Engineer: An arginine sits just past the end of a helix in our target, a bacterial XRE-family transcriptional regulator, and an antibody Fv is modelled against it.

Target: MKKQVEMCLGDQIRSERYRKNLSQLSLSQQCGLHRSYIGLIERGEKNITVINCMKVANALGISLSELIARVESSLISRDCLAEVS

Starting Fv: VH: QVQLVQSGGEVKKPGASVKVSCKASGYNISKHLMSWVRQAPGQGLEWMGWIYQLIFKRKYAQKVQGRVSMTIDTHTSTANMELRSLRSDDTAVYYCAKNFKKARTPGKKPKQDVWGQGTTVTVSS VL: DVVMTQSPLSLPVTLGQPASISCRSSQSLVNSNGNTQLSWFQQRPGQSPRRLIYKASNLASGVPDRFSGSGSGTDFTLKISRVEAEDVGVYYCMQHVDHTETFGGGTKVEIK

Structure prediction before any mutation:
């Protein structure tokens, strides 16, 4: 269950990073987080804090509210979900 | 095994209300989107709305907006759809449905949707 | 509102022959993630509906590969390569690009 949200968030972050033509390293430098942490987030392997999610969103040039709206939209459409055993 | 078992058929007069129940087993009802779809006799499928308790959202079809309420009772694992101010053109079989998730892995397919058996609601004078 | 138009309304077919069903939407069904939010459903007589196709062209679990979906933007097609007796029923397209679920009017497939 909690992987559903983390997976959708990771997918939305990765998609926007690609749209901005940023590497994981560049994104990590812009938001002040470690590159390995960005990798964990994008793979849905981290339950990110609100503060860190805001840092990532701002580095991507979007508000936290817009990032979360995209996550909820993806959950509703089921674009990014995987079955959890 | 995921199952959706709906409440029994009902006969109602115009102006009354009906509540159709959909009891879920084999999964956590609050963590998955539940759609409600109806089908008038001899007619096609018509979406009524959905409820997604995980994110506290509902969406209703414009045709029934203001007359319909969808809720989840997590204690009993039951979804409820209430339709108020019934009219004769609300006569239909009402279905609940749970969609399974898209698979992320190439070559894997999502599980099939699960549908309830349907609940006949008849609105007549 | 998204309007979904299916044709034909009735499709008599011969066993073993192909069948084709058309669905047109009043607007693009591609969402912000680039996914086409078009599904096809089958309802056999006396049964609840079941999903055959999701995202315009992907077979749902347990659906035989004689079913295929194609199309883009606003025009979509469901094909049955060789119709079998169990394929009798009504077929519906459904869009969910705007988080509503709009069904087409349905196409009744029956054996000649």
């Amino acid at each position: 269950m909690k992987k559903q949200v983390e997976m959708c968030l990771g997918d939305q972050i990765r998609s926007e990073r690609y749209r901005k033509n940023l590497s994981q390293l560049s994104l990590s430098q812009q938001c002040g987080l470690h590159r390995s942490y960005i990798g964990l987030i994008e793979r849905g392997e981290k339950n990110i804090t609100v503060i860190n999610c805001m840092k990532v969103a701002n580095a991507l040039g979007i508000s936290l509210s817009e990032l979360i709206a995209r996550v909820e939209s993806s959950l509703i459409s089921r674009d990014c979900l995987a079955e959890v055993s | 095994q995921v199952q959706l078992v709906q409440s029994g058929g009902e006969v109602k007069k115009p102006g009354a209300s009906v509540k159709v129940s959909c009891k879920a087993s084999g999964y956590n009802i609050s963590k998955h989107l539940m759609s409600w779809v109806r089908q008038a006799p001899g007619q096609g499928l018509e979406w009524m709305g959905w409820i997604y308790q995980l994110i506290f959202k509902r969406k209703y079809a414009q045709k029934v907006q203001g007359r319909v309420s969808m809720t989840i009772d997590t204690h009993t694992s039951t979804a409820n759809m209430e339709l108020r101010s019934l009219r004769s053109d609300d006569t239909a079989v009402y279905y609940c449905a749970k969609n399974f998730k898209k698979a992320r892995t190439p070559g894997k397919k999502p599980k099939q949707d699960v549908w309830g058996q349907g609940t006949t609601v008849t609105v007549s004078s | 509102d998204v309007v979904m138009t299916q044709s034909p309304l009735s499709l008599p077919v011969t066993l073993g022959q192909p069948a084709s069903i058309s669905c047109r939407s009043s607007q693009s069904l591609v969402n912000s993630n680039g996914n086409t939010q078009l599904s096809w459903f089958q309802q056999r007589p006396g049964q609840s509906p079941r999903r055959l196709i999701y995202k315009a062209s992907n077979l749902a679990s347990g659906v035989p590969d004689r079913f295929s979906g194609s199309g883009s933007g606003t025009d979509f097609t469901l094909k049955i390569s060789r119709v079998e007796a169990e394929d009798v029923g009504v077929y519906y397209c459904m869009q969910h690009v705007d988080h509503t679920e709009t069904f087409g009017g349905g196409t009744k497939v029956e054996i000649k």

Analyst: That is R78, numbering each chain sequentially. Antibody residues carry VH or VL, and unlabelled ones are the target's. All structures and outcomes here are computed, so experiments might disagree.

Engineer: How does VH W50→H affect the bound state?

Analyst: It is predicted to be greatly destabilised. VH W50, in CDR-H2, lies against I76, and with histidine the model finds no reliable placement. The smaller, more polar ring probably covers isoleucine poorly. The starting Fv remains our reference, the best design so far.

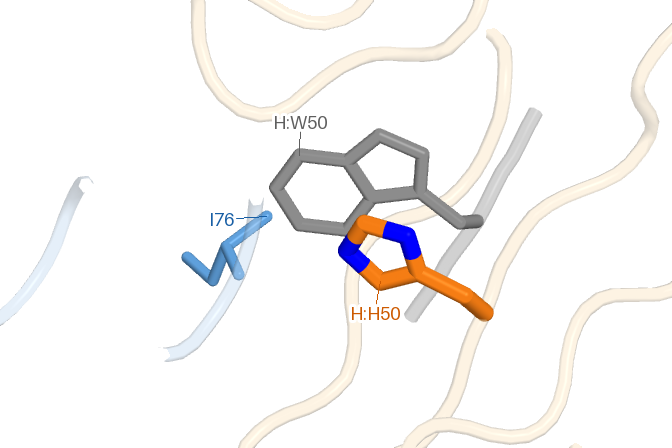
VH W50→H near I76, with the old side chain gray, the new one orange and target residues blue. Throughout, dashed lines are the polar contacts of just the one model drawn; the text follows the consensus of the predictions, so the two can differ.

Engineer: Does VH W50→M/N99→K weaken the interaction?

Analyst: Yes, severely in the prediction, and the binding mode becomes uncertain. Methionine lacks the broad ring that meets I76, while lysine puts positive charge where VH N99, in CDR-H3, touches R78. Either could be responsible.

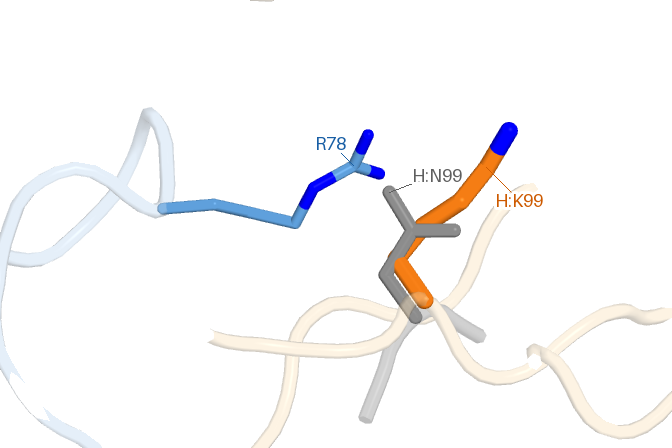
VH N99→K beside R78.

Engineer: VH L33→F: keep or toss?

Analyst: Toss; predicted binding worsens. VH L33, in CDR-H1, also rests on I76. Phenylalanine is hydrophobic too, so its bulk may be the problem, though the complex is too uncertain to show a clash.

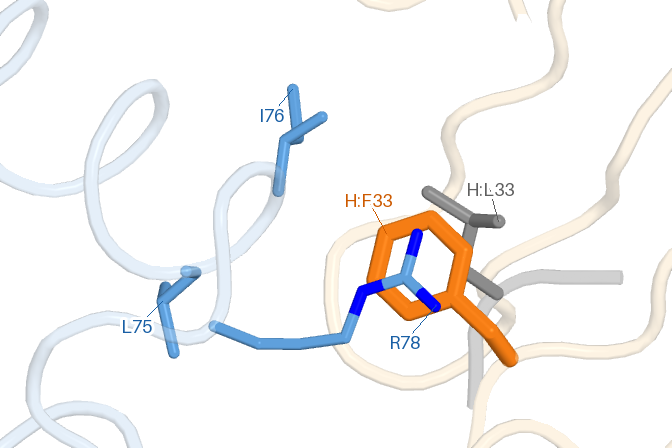
VH L33→F with L75, I76 and R78.

Engineer: Is binding enhanced by VH K101→Q?

Analyst: Yes, in the model, and this becomes the reference. The CDR-H3 lysine lies against L81, whereas glutamine only grazes A82, and VH R104 loses its A82 contact. Those contacts don't explain the gain, although removing a charge from a lysine-rich loop might help.

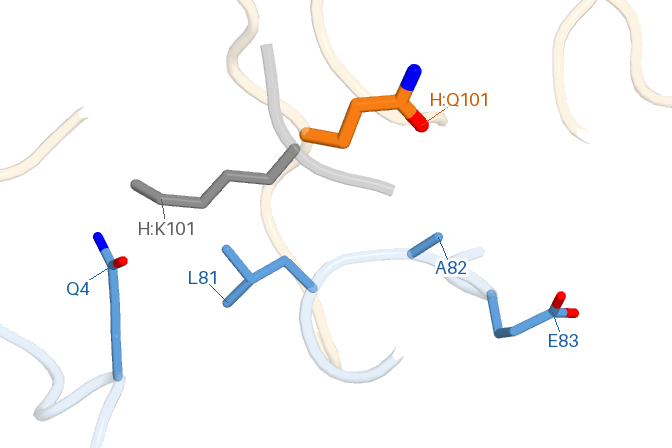
VH K101→Q with Q4, L81, A82 and E83.

Engineer: What does VL H96→D do to the bound state?

Analyst: It is predicted to be stabilised, so we carry the mutation forward. This CDR-L3 position trades a hydrogen bond to R78 for a salt bridge, and that charge pairing probably drives the gain. VH F100 also settles against R78, VH Q101 against A82, and VL N33 bonds to S74, while VL Q37 loses its bond to D79.

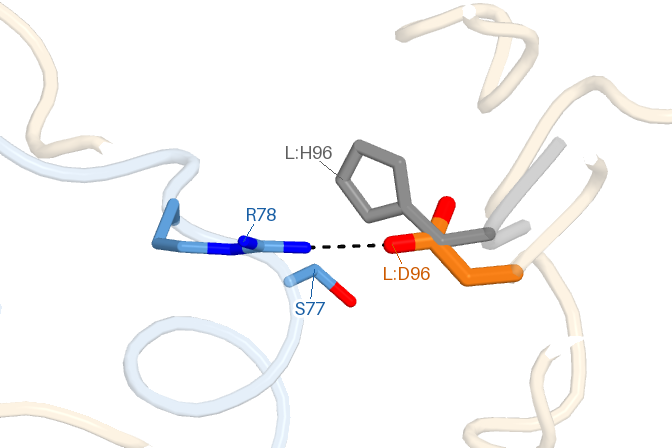
VL H96→D with S77 and R78.

Engineer: Does VH R104→Y weaken the interaction?

Analyst: No, predicted binding is essentially unaffected. The CDR-H3 arginine touches A82 and E83, whereas tyrosine meets the hydrophobic M7 and L81. VH L54 loses Q4 and VH Q101 loses A82, so gains and losses may cancel. The reference stands.

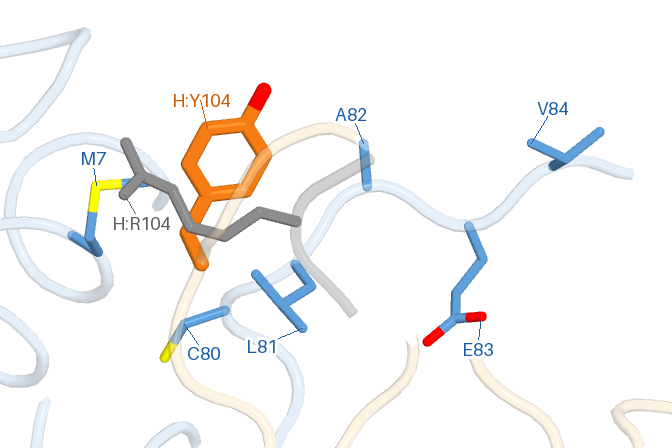
VH R104→Y with M7, L81, A82 and E83.

Engineer: Keep or toss VH K31→L/Y52→L/N99→L/K102→S?

Analyst: Toss; modelled binding worsens. In CDR-H1, VH L31 gives up lysine's salt bridge to E83 and its M1 packing. In CDR-H2, VH L52 keeps L75 but loses I76. VH L99 cannot hydrogen-bond to R78 as asparagine does, and scarcely reaches it. VH S102, in CDR-H3, swaps a bond to the D79 backbone for a main-chain bond with R78.

The Fv also shifts, gaining a salt bridge from VL E101 to R78 but breaking the one from VH K57 to E72. No single mutation can be blamed.

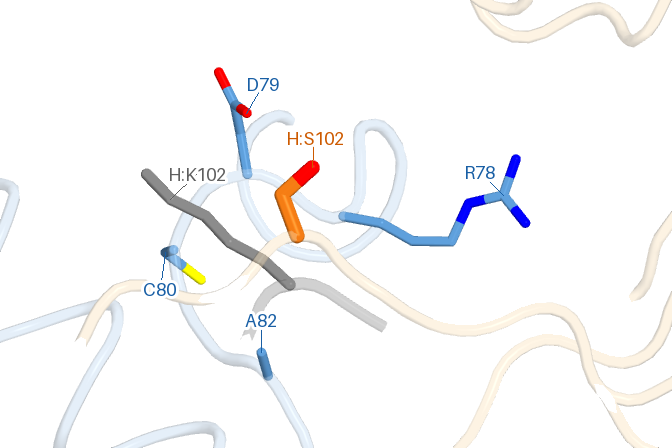
VH K102→S with R78, D79, C80 and A82.

Engineer: Is binding enhanced by VH L54→N/K108→V with VL Q37→Y/H99→Y?

Analyst: No, it is predicted to fall sharply, with no dependable docking. VH L54, in CDR-H2, covers M1, Q4 and V5, while VH K108, in CDR-H3, has no lasting contact. VL Q37, in CDR-L1, bonds to the S77 backbone, and VL H99, in CDR-L3, bonds to S73 and S77 and touches I76. Lost hydrophobic cover or tyrosines crowding those bonds could each explain it.

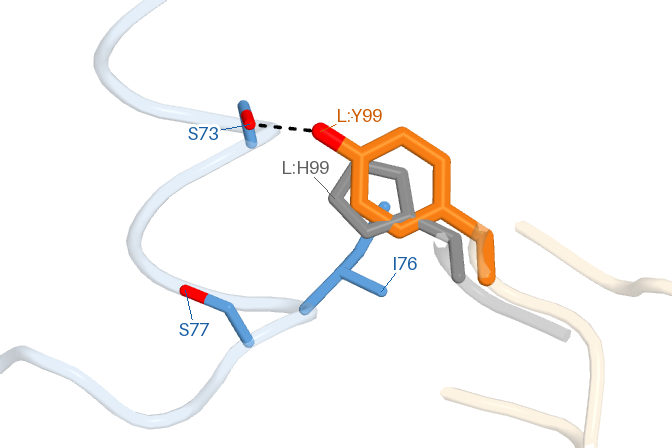
VL H99→Y with S73, I76 and S77.

Engineer: How would you characterise the bound state with VH N99→V?

Analyst: About unaltered in the prediction, so the reference stays. Valine still lies against R78 but cannot hydrogen-bond to it, and VH L33 loses its I76 contact. Asparagine's bond appears dispensable.

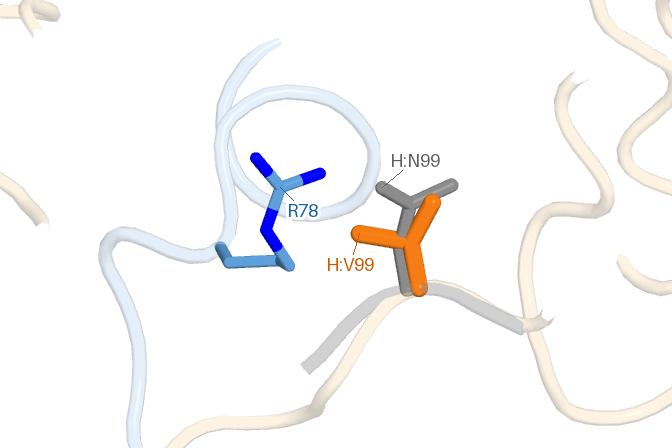
VH N99→V beside R78.

Engineer: Does VH K31→L/Y52→L/K102→S with VL A60→L weaken the interaction?

Analyst: No, it is predicted to tighten, and all four enter the reference. VH S102 bonds to the R78 backbone and touches L81, replacing lysine's contacts with D79 and C80. VH L31 loses the E83 salt bridge and just brushes M1 and Q4, and VH L52 keeps only L75. Position 60, in VL's CDR-L2, has no steady contact either way, while VL K55 moves its backbone bond from S77 to R78.

Compared with the earlier design sharing these three VH mutations, this one retains VH N99 and adds VL L60. The contacts don't settle which difference matters.

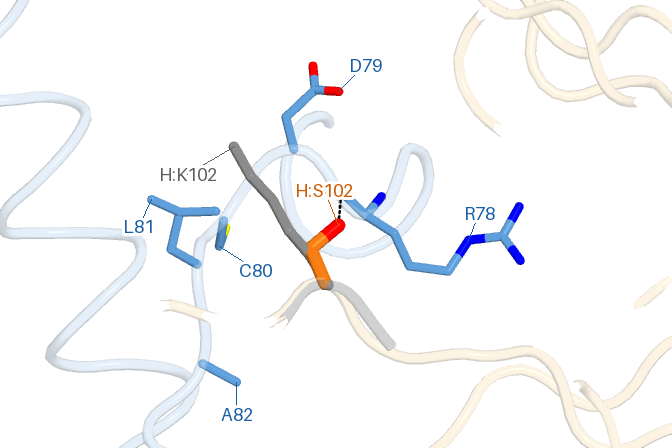
VH K102→S with R78, D79, C80 and L81.

Engineer: VH N99→L/F100→Y: keep or toss?

Analyst: Keep; predicted binding improves, giving a new reference. Both CDR-H3 positions lie against R78 before and after. VH L33 now joins them, and VL K55 returns to the S77 backbone. A snugger enclosure of the arginine may explain the gain, though neither mutation earns the credit alone. VH L99 evidently can fit in this setting.

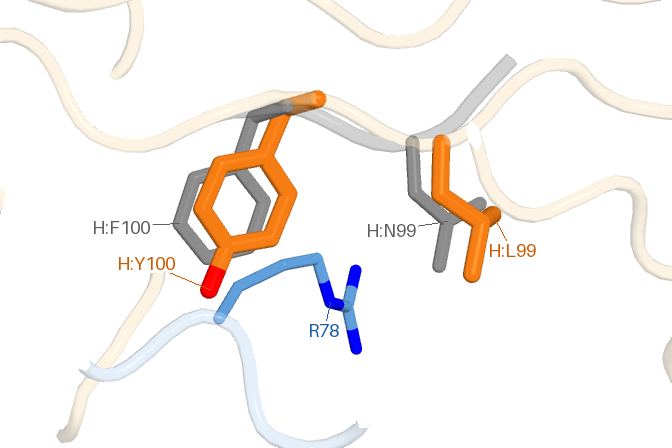
VH N99→L/F100→Y around R78.

Engineer: Is binding enhanced by VH R104→N?

Analyst: No, it is essentially unaltered in the model, and arginine stays. It rests on L81, whereas the shorter asparagine merely skims A82, suggesting that this packing contributes little.

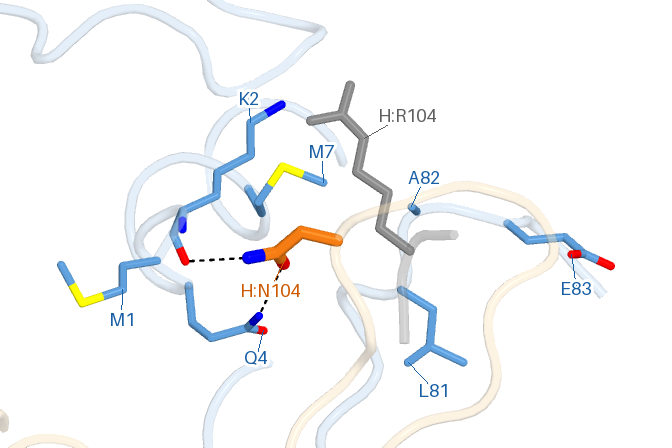
VH R104→N with M7, L81, A82 and E83.

Engineer: What happens to the bound state with VH I55→N and VL N31→R?

Analyst: It is predicted to be heavily destabilised, and no arrangement is trustworthy. VH I55, in CDR-H2, lies against E72 and I76, and VL N31, in CDR-L1, hydrogen-bonds to D79. Asparagine would strip hydrophobic cover from I76, while arginine, despite its complementary charge, may be too long for D79. We can't separate the two effects.

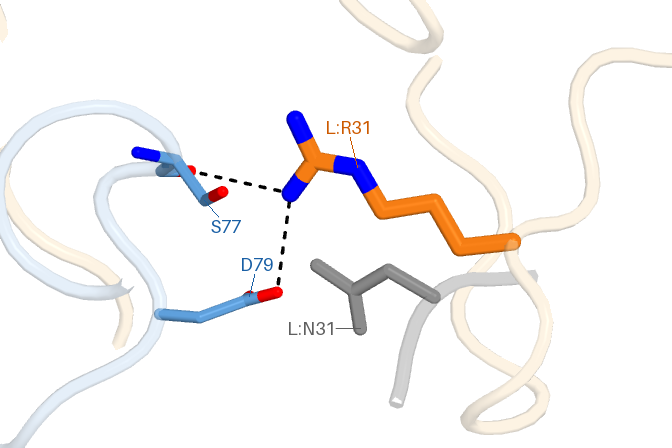
VL N31→R with S77 and D79.

Engineer: Does VH S102→E with VL N31→I weaken the interaction?

Analyst: Yes, the prediction is weaker. Glutamate loses serine's bond to the R78 backbone and its L81 contact, and sits against the similarly charged D79. Isoleucine cannot replace asparagine's bond to D79. VL N33 also loses its bonds to Q12 and S74, and VH L33 leaves R78. New contacts from VH Q101 and VH L52 apparently don't compensate.

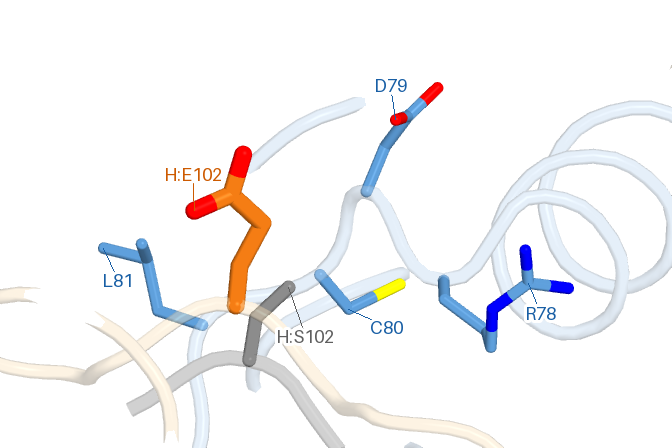
VH S102→E with R78, D79, C80 and L81.

Engineer: Keep or toss VH R104→K?

Analyst: Either; predicted binding barely moves, so the reference stands. Lysine leaves L81 for E83 and forms a main-chain bond with A82, but approaches the positively charged K2, and VH L31 loses M1. Like tyrosine and asparagine, it suggests a tolerant position.

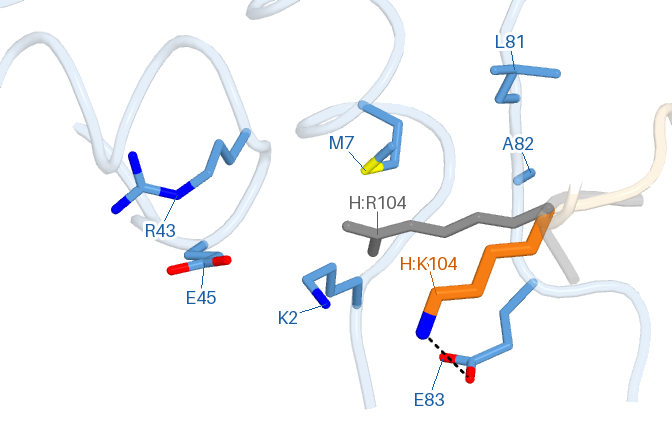
VH R104→K with K2, L81, A82 and E83.

Engineer: Which design is best overall?

Analyst: The one carrying VH K31→L/Y52→L/N99→L/F100→Y/K101→Q/K102→S and VL A60→L/H96→D. It is predicted to bind far better than the starting Fv, with a confidently modelled interface.

Final Fv: VH: QVQLVQSGGEVKKPGASVKVSCKASGYNISLHLMSWVRQAPGQGLEWMGWILQLIFKRKYAQKVQGRVSMTIDTHTSTANMELRSLRSDDTAVYYCAKLYQSARTPGKKPKQDVWGQGTTVTVSS VL: DVVMTQSPLSLPVTLGQPASISCRSSQSLVNSNGNTQLSWFQQRPGQSPRRLIYKASNLLSGVPDRFSGSGSGTDFTLKISRVEAEDVGVYYCMQDVDHTETFGGGTKVEIK

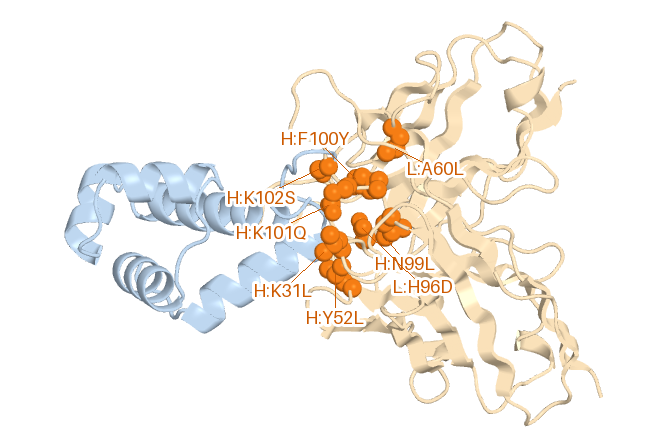
The final complex, with the target pale blue, the Fv pale orange and side chains that differ from the start as orange spheres.

Engineer: So what does this target want from a binder?

Analyst: The predictions favor an acidic partner for R78, at VL D96, with hydrophobic and aromatic side chains around it at VH L33, L99 and Y100. At I76 they favor close hydrophobic cover from VH W50, L33 and I55, with VH K57 pairing with nearby E72.

For D79, the favored design offers short amides at VL N31, N33 and N35, plus a salt bridge from VL K55. VL H99 bonds to S73 and S77, and the small VH S102 reaches the R78 backbone. Neutral glutamine is preferred to lysine at VH 101, while VH 104 accepts varied side chains.

The predictions argue against histidine at VH 50 and phenylalanine at VH 33. Less certainly, since these mutations come in combinations, avoid positive charge against R78, negative charge against D79, and replacing VH I55, VL N31 or VL H99.